A nanobody against a YlxP-like protein, edit by edit

An arginine projects from a helix of our target, a YlxP-like protein from the Terrabacteria group. It offers a binder both a positive charge and a long flank to pack against. Nearby sit a glutamate, a lysine and a hydrophobic patch where helix meets strands.

Target sequence: MIVGLLTVELHIGGAVTLKDKRRVIKSIVERVRSRYNVSIAEVADQDLWQRATLGVAAVSTSTGHVNRMLETVLKSIQANREADLINYWMEIM

Starting nanobody: EVQLVESGGGLVQPGGSLRLSCAASGFTFSDYWMSWVRQAPGKGLEWVATIYFLFGYADYVDSVKGRFTISRDNAKKSLYLQMNSLRAEDTAVYYCAKEADDPTGGTIDYRGQGTLVTVSS

In silico complex, binder last:
């Protein structure tokens, strides 16, 4: 069993309220859930209006599948025009 | 237009080493998973190795683990395969391949013309 964990830190430069940030994060999370077989949630910085930290998990029997899935998810998050990547990292266990 | 040009193949004795290179153009090299595949005489294509683009991981077919190392140089838009401890069963045409953006399984978009590696005593 292979488990991959992707952590993503985002800046939402256009958000002027916490509601604005939550709309952007909801859009990202729902799009990822609808397209990929992963678990995704905001896991830190919930009280910050221009920052979010997302956690993404994938499970497979294949290291290749986990790598491809999580890199694809990161590209999908990167494509969102309302958020900028600050930092990201992956752990495979 | 996507172009992949392999080089570095040749004739080598068992136990020898070769380094294959692949020059890529026509796409944003750093954004794609890249692979080496090979075709032995009279056989189908066999996947050899894949290198991922964000985190530096690589995967190998079991028969080459510990002997082959895939690497990439994004600045030079180049893919490499260092092949050590070569065996007769490694004889094949080796192809550089660009994978499609399909996370469910390493579908090849494009491959080059190949470079022949012959391992013979």
């Amino acid at each position: 069993m292979i488990v991959g964990l992707l952590t993503v830190e985002l800046h939402i430069g256009g958000a002027v309220t916490l509601k604005d940030k939550r709309r952007v994060i909801k859009s990202i999370v729902e799009r990822v859930r609808s397209r990929y077989n992963v678990s995704i949630a905001e896991v830190a910085d919930q009280d910050l209006w221009q920052r979010a930290t997302l956690g993404v998990a994938a499970v497979s029997t294949s290291t290749g599948h986990v790598n491809r899935m999580l890199e694809t998810v990161l590209k999908s998050i990167q494509a969102n025009r309302e958020a900028d990547l600050i930092n990201y990292w992956m752990e495979i266990m | 237009e996507v172009q992949l040009v392999e080089s570095g193949g040749g004739l080598v004795q068992p136990g020898g080493s070769l380094r294959l290179s692949c020059a890529a153009s026509g796409f944003t090299f750093s954004d794609y998973w890249m692979s080496w595949v090979r075709q032995a005489p009279g056989k189908g294509l066999e996947w050899v190795a894949t290198i991922y683009f964000l985190f530096g991981y690589a995967d190998y077919v079991d028969s080459v683990k510990g002997r082959f190392t895939i690497s990439r140089d994004n600045a030079k838009k180049s893919l490499y395969l260092q092949m050590n401890s070569l065996r007769a069963e490694d004889t094949a045409v080796y192809y550089c391949a660009k994978e499609a953006d399909d996370p469910t399984g390493g579908t090849i978009d494009y491959r080059g013309q190949g470079t022949l590696v012959t391992v013979s005593s």

Numbering runs sequentially along each chain, without an antibody scheme. Every structure and every change in binding described here is computed, not measured.

The arginine is the target's R68. At the start, the nanobody's binding loops meet it with W33 from CDR1, Y52 from CDR2, and E99 and P103 from CDR3. Edits are always in the nanobody, and each mutant is built from and compared with the current lead, initially the starting design.

Does D59Y/P103N reduce the nanobody's hold on the target?

Result: Yes, the predicted hold is far weaker. In the current lead, D59 in CDR2 rests against target T63 and hydrogen-bonds to the backbone of target G64, while P103 lies against target R68, M69 and T72. The mutant cannot be placed reliably on the target, and neither edit can be singled out.

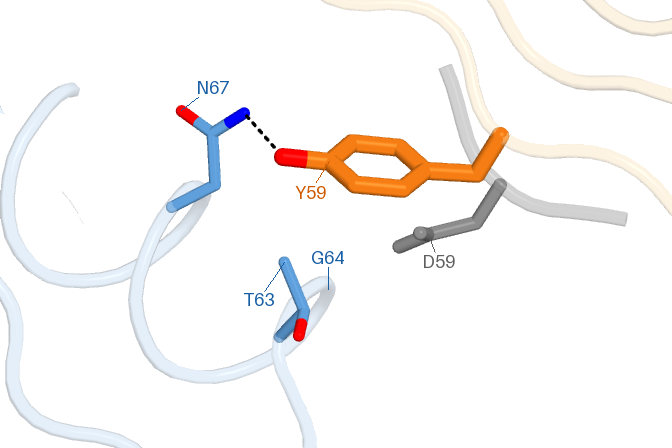
D59Y near target T63, G64 and N67, with the old side chain in gray, the new one in orange and target residues in blue. In every panel, a dashed line is a polar contact in that particular model; some don't hold up in repeat predictions, and the text doesn't count them.

What does T104Y/G106P do to complex formation?

Result: Complex formation is predicted to be favoured, and this mutant becomes the current lead. The old CDR3 residues only graze the target. Now Y104 lies against target H65 and M69, and P106 against target R68. Nanobody T50 also gains a hydrogen bond to that arginine, though P103 loses contact with target T72. The rings plausibly fill spare space, and proline may stiffen the loop, but the credit belongs to the pair.

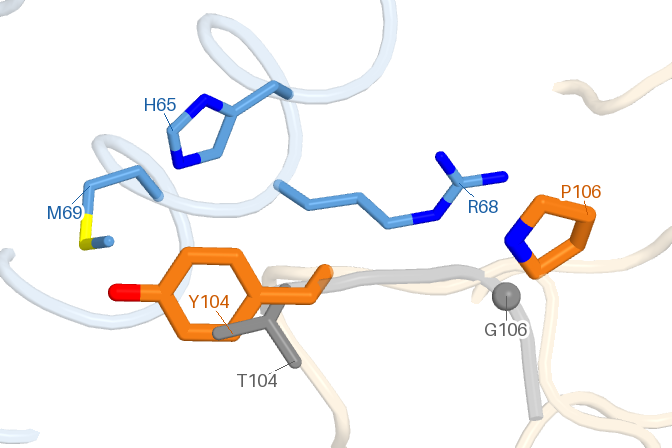
T104Y/G106P beside target H65, R68 and M69.

Would D101E disrupt binding?

Result: No, predicted binding looks about the same, and the current lead keeps D101. Either acid at this CDR3 position forms a salt bridge with target K75. The longer glutamate also packs against the lysine, to no evident benefit.

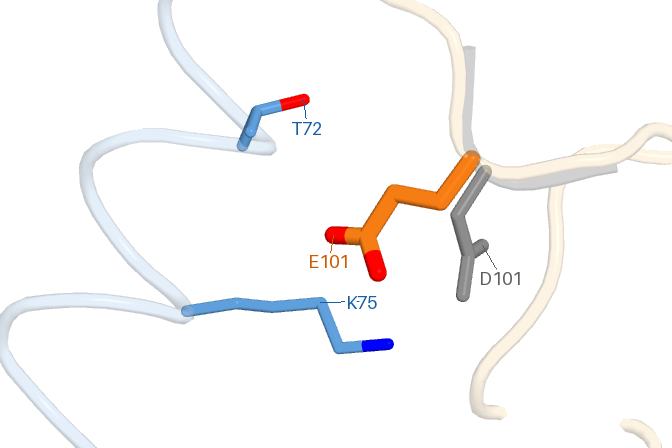
D101E with target T72 and K75.

Does P106D loosen the hold on the target?

Result: Yes, the modelled hold is reduced, so proline stays. Aspartate scarcely reaches target R68, where proline sits snugly. Nanobody T50 loses its hydrogen bond to that arginine, D59 its bond to target T63, and F55 its contact with target L6, although other contacts appear. An opposite charge near an arginine is apparently no substitute for fit.

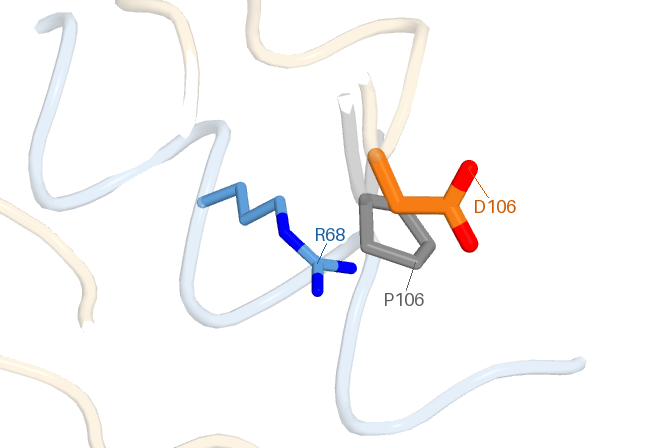
P106D next to target R68.

How does complex formation fare with F55H/E99Q?

Result: It is predicted to be strongly disfavoured. The current lead sets F55, in CDR2, among target L6, E71, L74, Y88, W89 and M90, and pairs E99 with target R68 in a salt bridge. No dependable model of the mutant complex emerges. Histidine is more polar than phenylalanine and glutamine lacks the charge, so either could be responsible.

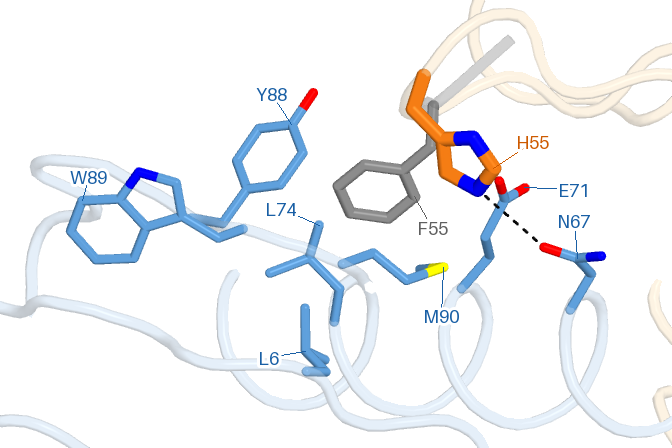
F55H among target L6, E71, L74, Y88, W89 and M90.

Would F53Q interfere with binding?

Result: No, computed binding is essentially undisturbed, and the current lead is unchanged. This CDR2 position keeps its backbone hydrogen bond to target E71 and trades packing against target K75 for a hydrogen bond to it. Nanobody D31 and L54 gain contacts with that lysine, while D101 loses its salt bridge and D59 its bond to target T63. The exchanges seem to cancel.

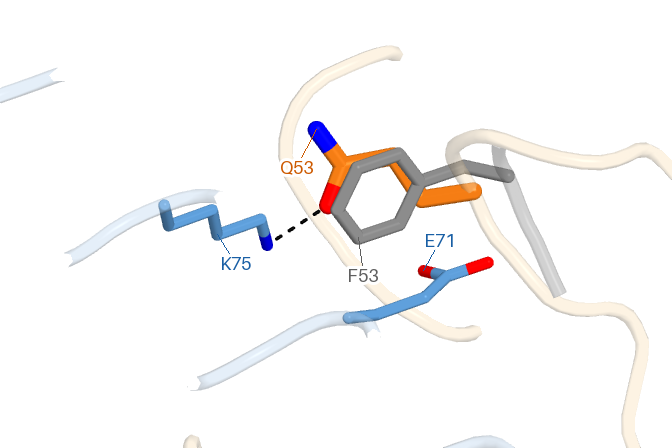
F53Q alongside target E71 and K75.

Does F53A/E99L weaken the nanobody's grip?

Result: Yes, the predicted grip is far weaker, with no trustworthy bound arrangement. Alanine removes the ring that leans on target K75, and leucine cannot form the salt bridge to target R68. Both mutants that neutralise E99 fare badly, which suggests the charge matters, though each carries another edit.

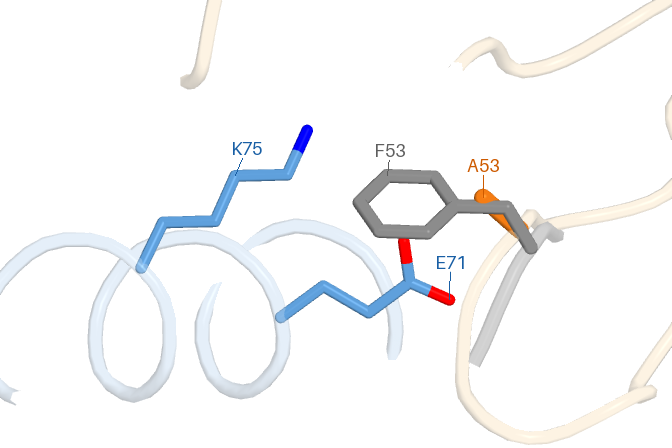
The F53A edit of this pair, with target E71 and K75.

What is the effect of Y52R on complex formation?

Result: Complex formation is predicted to be heavily disfavoured. Y52 lies against target N67 and R68, and replacing it alone is enough to leave the nanobody without a convincing placement. A likely reason is that arginine removes the aromatic ring while bringing a positive charge next to the target's own.

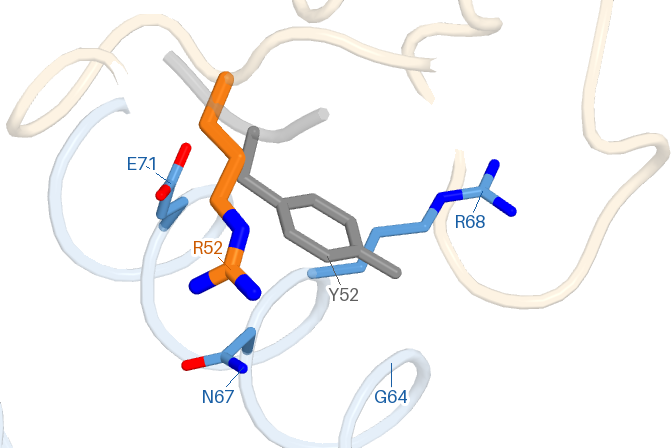
Y52R near target G64, N67, R68 and E71.

Would L54I/Y57T disrupt binding?

Result: No, it enhances predicted binding, and both CDR2 edits join the current lead. Like leucine, I54 contacts target E71, L74 and Y88 and keeps a backbone hydrogen bond to the glutamate. T57 gives up tyrosine's packing against target N67, M90 and I92 for a hydrogen bond to the asparagine. That bond may help, as may branched side chains that steady the loop, but the edits are not tested apart.

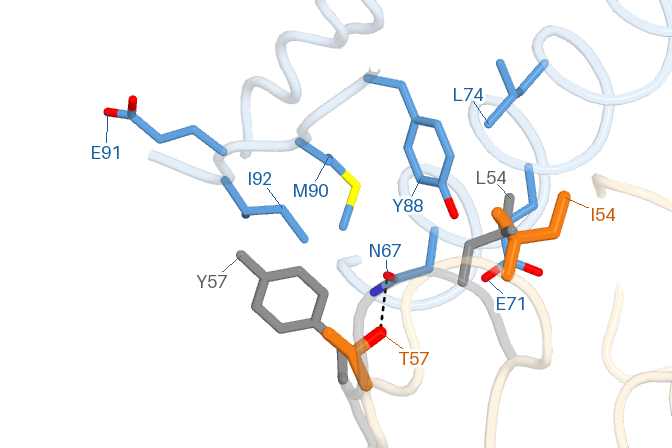
L54I/Y57T with target N67, E71, L74, Y88, M90 and I92.

Does W33D/P106D reduce the hold on the target?

Result: Yes, the computed hold drops sharply. W33 lies against target R68 and hydrogen-bonds to target E71, whereas D33 puts a negative charge close to that glutamate. D106 again only brushes the arginine, and nanobody T50 and F55 lose hydrogen bonds. P106D is unfavourable alone, and charge repulsion probably adds to the cost.

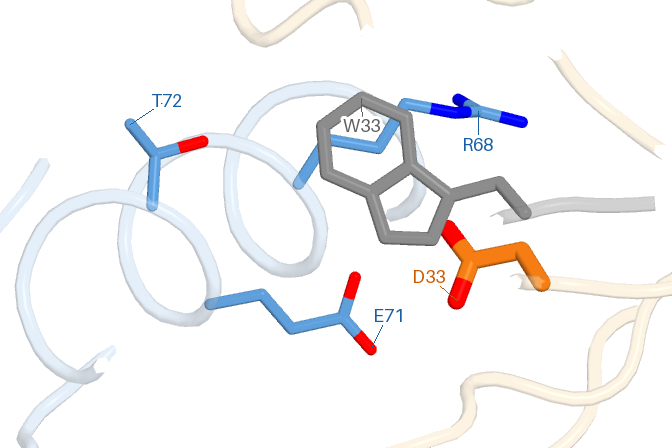
W33D beside target R68, E71 and T72.

How does T50Q/D59H affect complex formation?

Result: The complex is predicted to be much less favourable. In the current lead's CDR2, T50 hydrogen-bonds to target R68, and D59 touches target T63 and bonds to the backbone of target G64. Larger side chains may not suit these short polar links, but the mutant's position is too uncertain to tell.

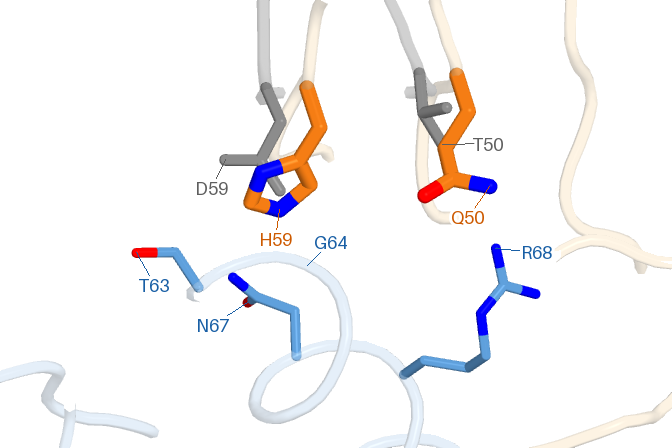
T50Q/D59H near target T63, G64, N67 and R68.

Would Y52L/F53L upset binding?

Result: Yes, modelled binding is severely disrupted. L52 still touches target N67 but no longer reaches target R68. L53 keeps the backbone bond to target E71 and loses the packing against target K75, while nanobody D59 stops packing against target T63. Since position 53 tolerates glutamine, the missing tyrosine is the likelier cause.

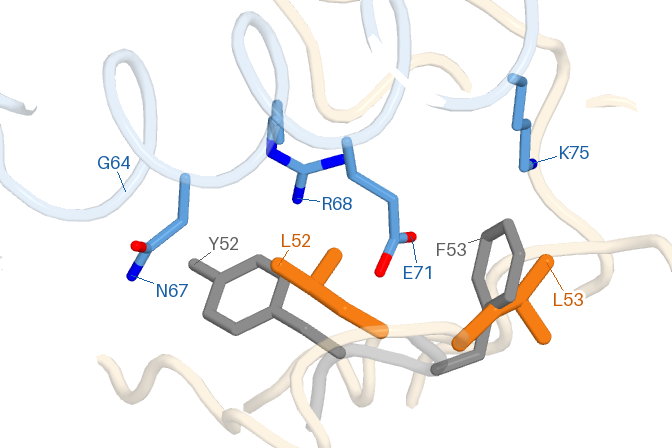
Y52L/F53L with target N67, R68, E71 and K75.

Does F53A on its own loosen the hold?

Result: No, the predicted hold becomes firmer, and A53 enters the current lead. Alanine gives up contact with target K75 but keeps the backbone bond to target E71. Around it, nanobody D31 and I54 gain backbone hydrogen bonds to target K75 and Y88 respectively, and W33 now packs against target E71. A small side chain may let its neighbours settle closer. This also points to E99L as the problem in F53A/E99L, although that mutant comes from an earlier lead.

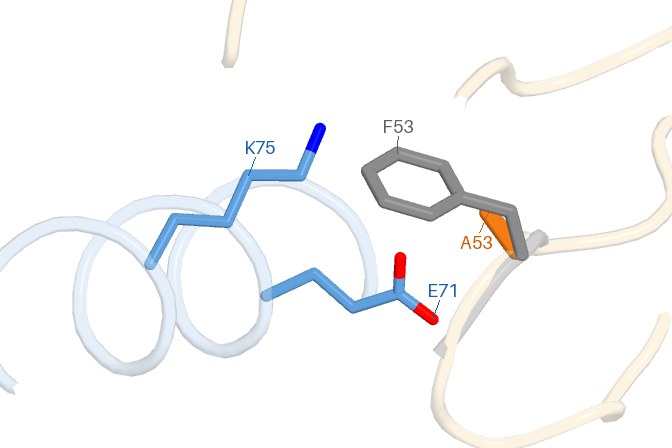
F53A next to target E71 and K75.

What happens to complex formation with D102W/P106D?

Result: It is predicted to be strongly disfavoured. D102, in CDR3, only skims target R68, while P106 sits firmly against it. The mutant yields no reliable complex, so contacts cannot show whether the bulky tryptophan adds to the expected cost of P106D.

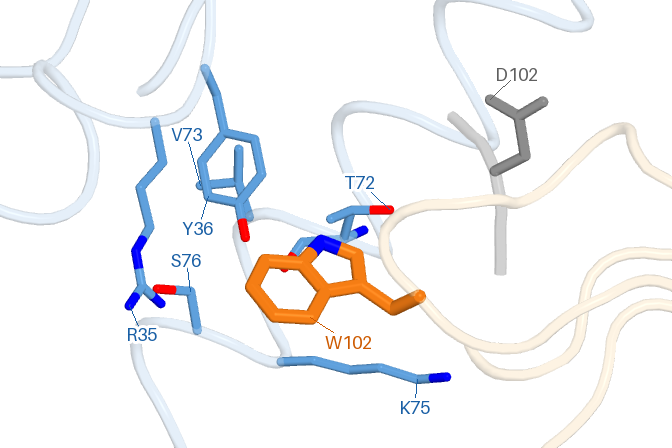
D102W laid onto the earlier design's pose, near target R35, Y36, T72, V73, K75 and S76.

Would Y52M/P103D disrupt binding?

Result: Yes, predicted binding is far worse, and the bound arrangement is uncertain. The edits remove the tyrosine ring from target N67 and R68, and the proline ring from target R68 and M69. A flexible methionine and a charged aspartate may be poor replacements for those rigid surfaces, though their effects cannot be separated.

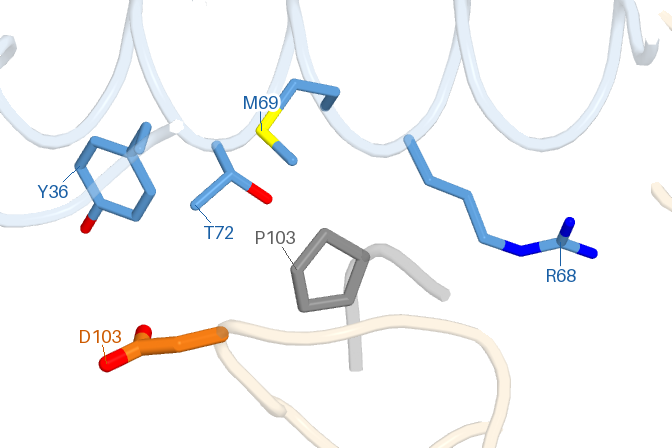
P103D laid onto the earlier design's pose, with target Y36, R68, M69 and T72.

Does Y52R/F55Y weaken the hold on the target?

Result: Yes, the expected hold is greatly reduced, with no credible placement. In the current lead, Y52 meets target N67 and R68, and F55 nestles among target L6, L70, E71, Y88 and M90. Y52R alone already causes a large predicted loss, so this says little about the added hydroxyl at position 55.

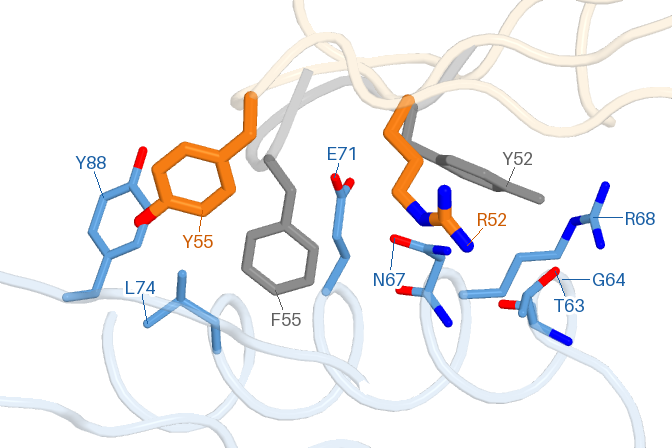
Y52R/F55Y laid onto the earlier design's pose, near target N67, R68, E71, L74 and Y88.

How does complex formation respond to W33H/F55K?

Result: It is predicted to be far less favourable. H33 still lies against target R68 and E71 but lacks tryptophan's hydrogen bond to the glutamate. K55 keeps its backbone bond, yet of phenylalanine's packing partners it retains only target M90. Nanobody T57 and D59 also lose hydrogen bonds. A charge in the hydrophobic patch is plausibly costly, though both edits may contribute.

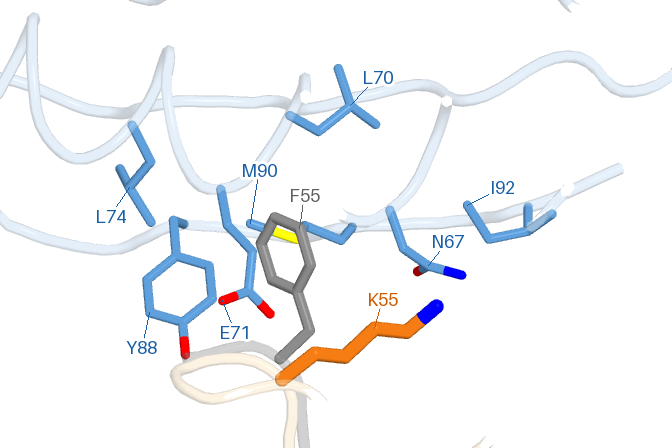
F55K among target L70, E71, L74, Y88 and M90.

Would Y52Q/P103Y disturb binding?

Result: Yes, computed binding is badly disrupted. Glutamine takes away the aromatic face that meets target N67 and R68, while tyrosine may be too large for proline's place against target R68 and M69. With no dependable structure for the mutant, both explanations are tentative.

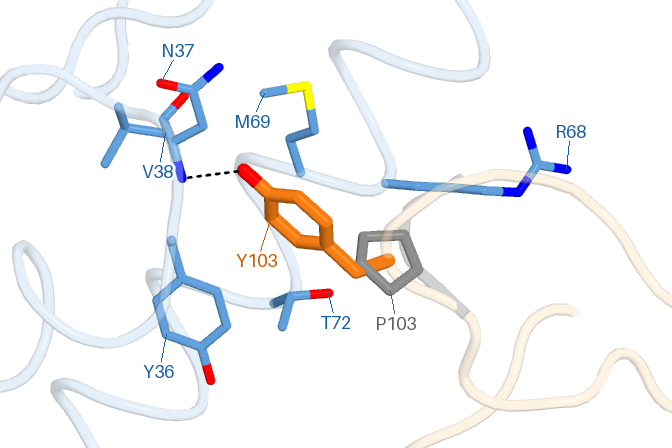
P103Y near target Y36, N37, V38, R68, M69 and T72.

The best design overall carries F53A/L54I/Y57T/T104Y/G106P. It is predicted to bind far better than the start, and its interface is modelled with confidence.

Final nanobody: EVQLVESGGGLVQPGGSLRLSCAASGFTFSDYWMSWVRQAPGKGLEWVATIYAIFGTADYVDSVKGRFTISRDNAKKSLYLQMNSLRAEDTAVYYCAKEADDPYGPTIDYRGQGTLVTVSS

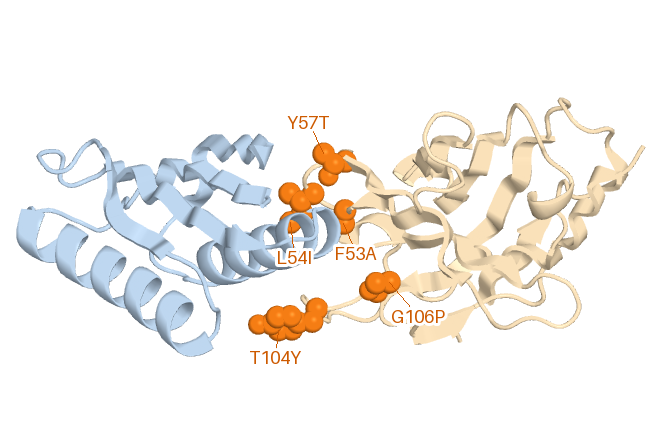
The whole final complex, with the target in pale blue, the nanobody in pale orange and side chains that differ from the start as orange spheres.

So what does this target want from a binder? The predictions favour surrounding target R68 with rings, supplied by nanobody W33, Y52, P103 and P106, while E99 provides a countercharge and T50 a hydrogen bond. The evidence is most direct for Y52 and P106, since the others change only in pairs. Beside them, a tyrosine at nanobody position 104 covers target H65 and M69.

Further along the helix, the favoured design satisfies target E71 with hydrogen bonds from nanobody W33 and the backbone of positions 53 to 55. It has a small side chain at 53, followed by hydrophobic I54 and F55 to fill the patch formed by target L6, L70, L74, Y88 and M90. Short polar residues, nanobody T57 and D59, bond to target N67, T63 and G64.

The predictions argue against arginine at nanobody position 52 and aspartate at 106. More tentatively, they discourage any loss of the ring at 52, an acid facing target E71, a neutral residue at 99, polar or charged groups at 55, extra bulk at 50 or 59, and replacing the proline at 103.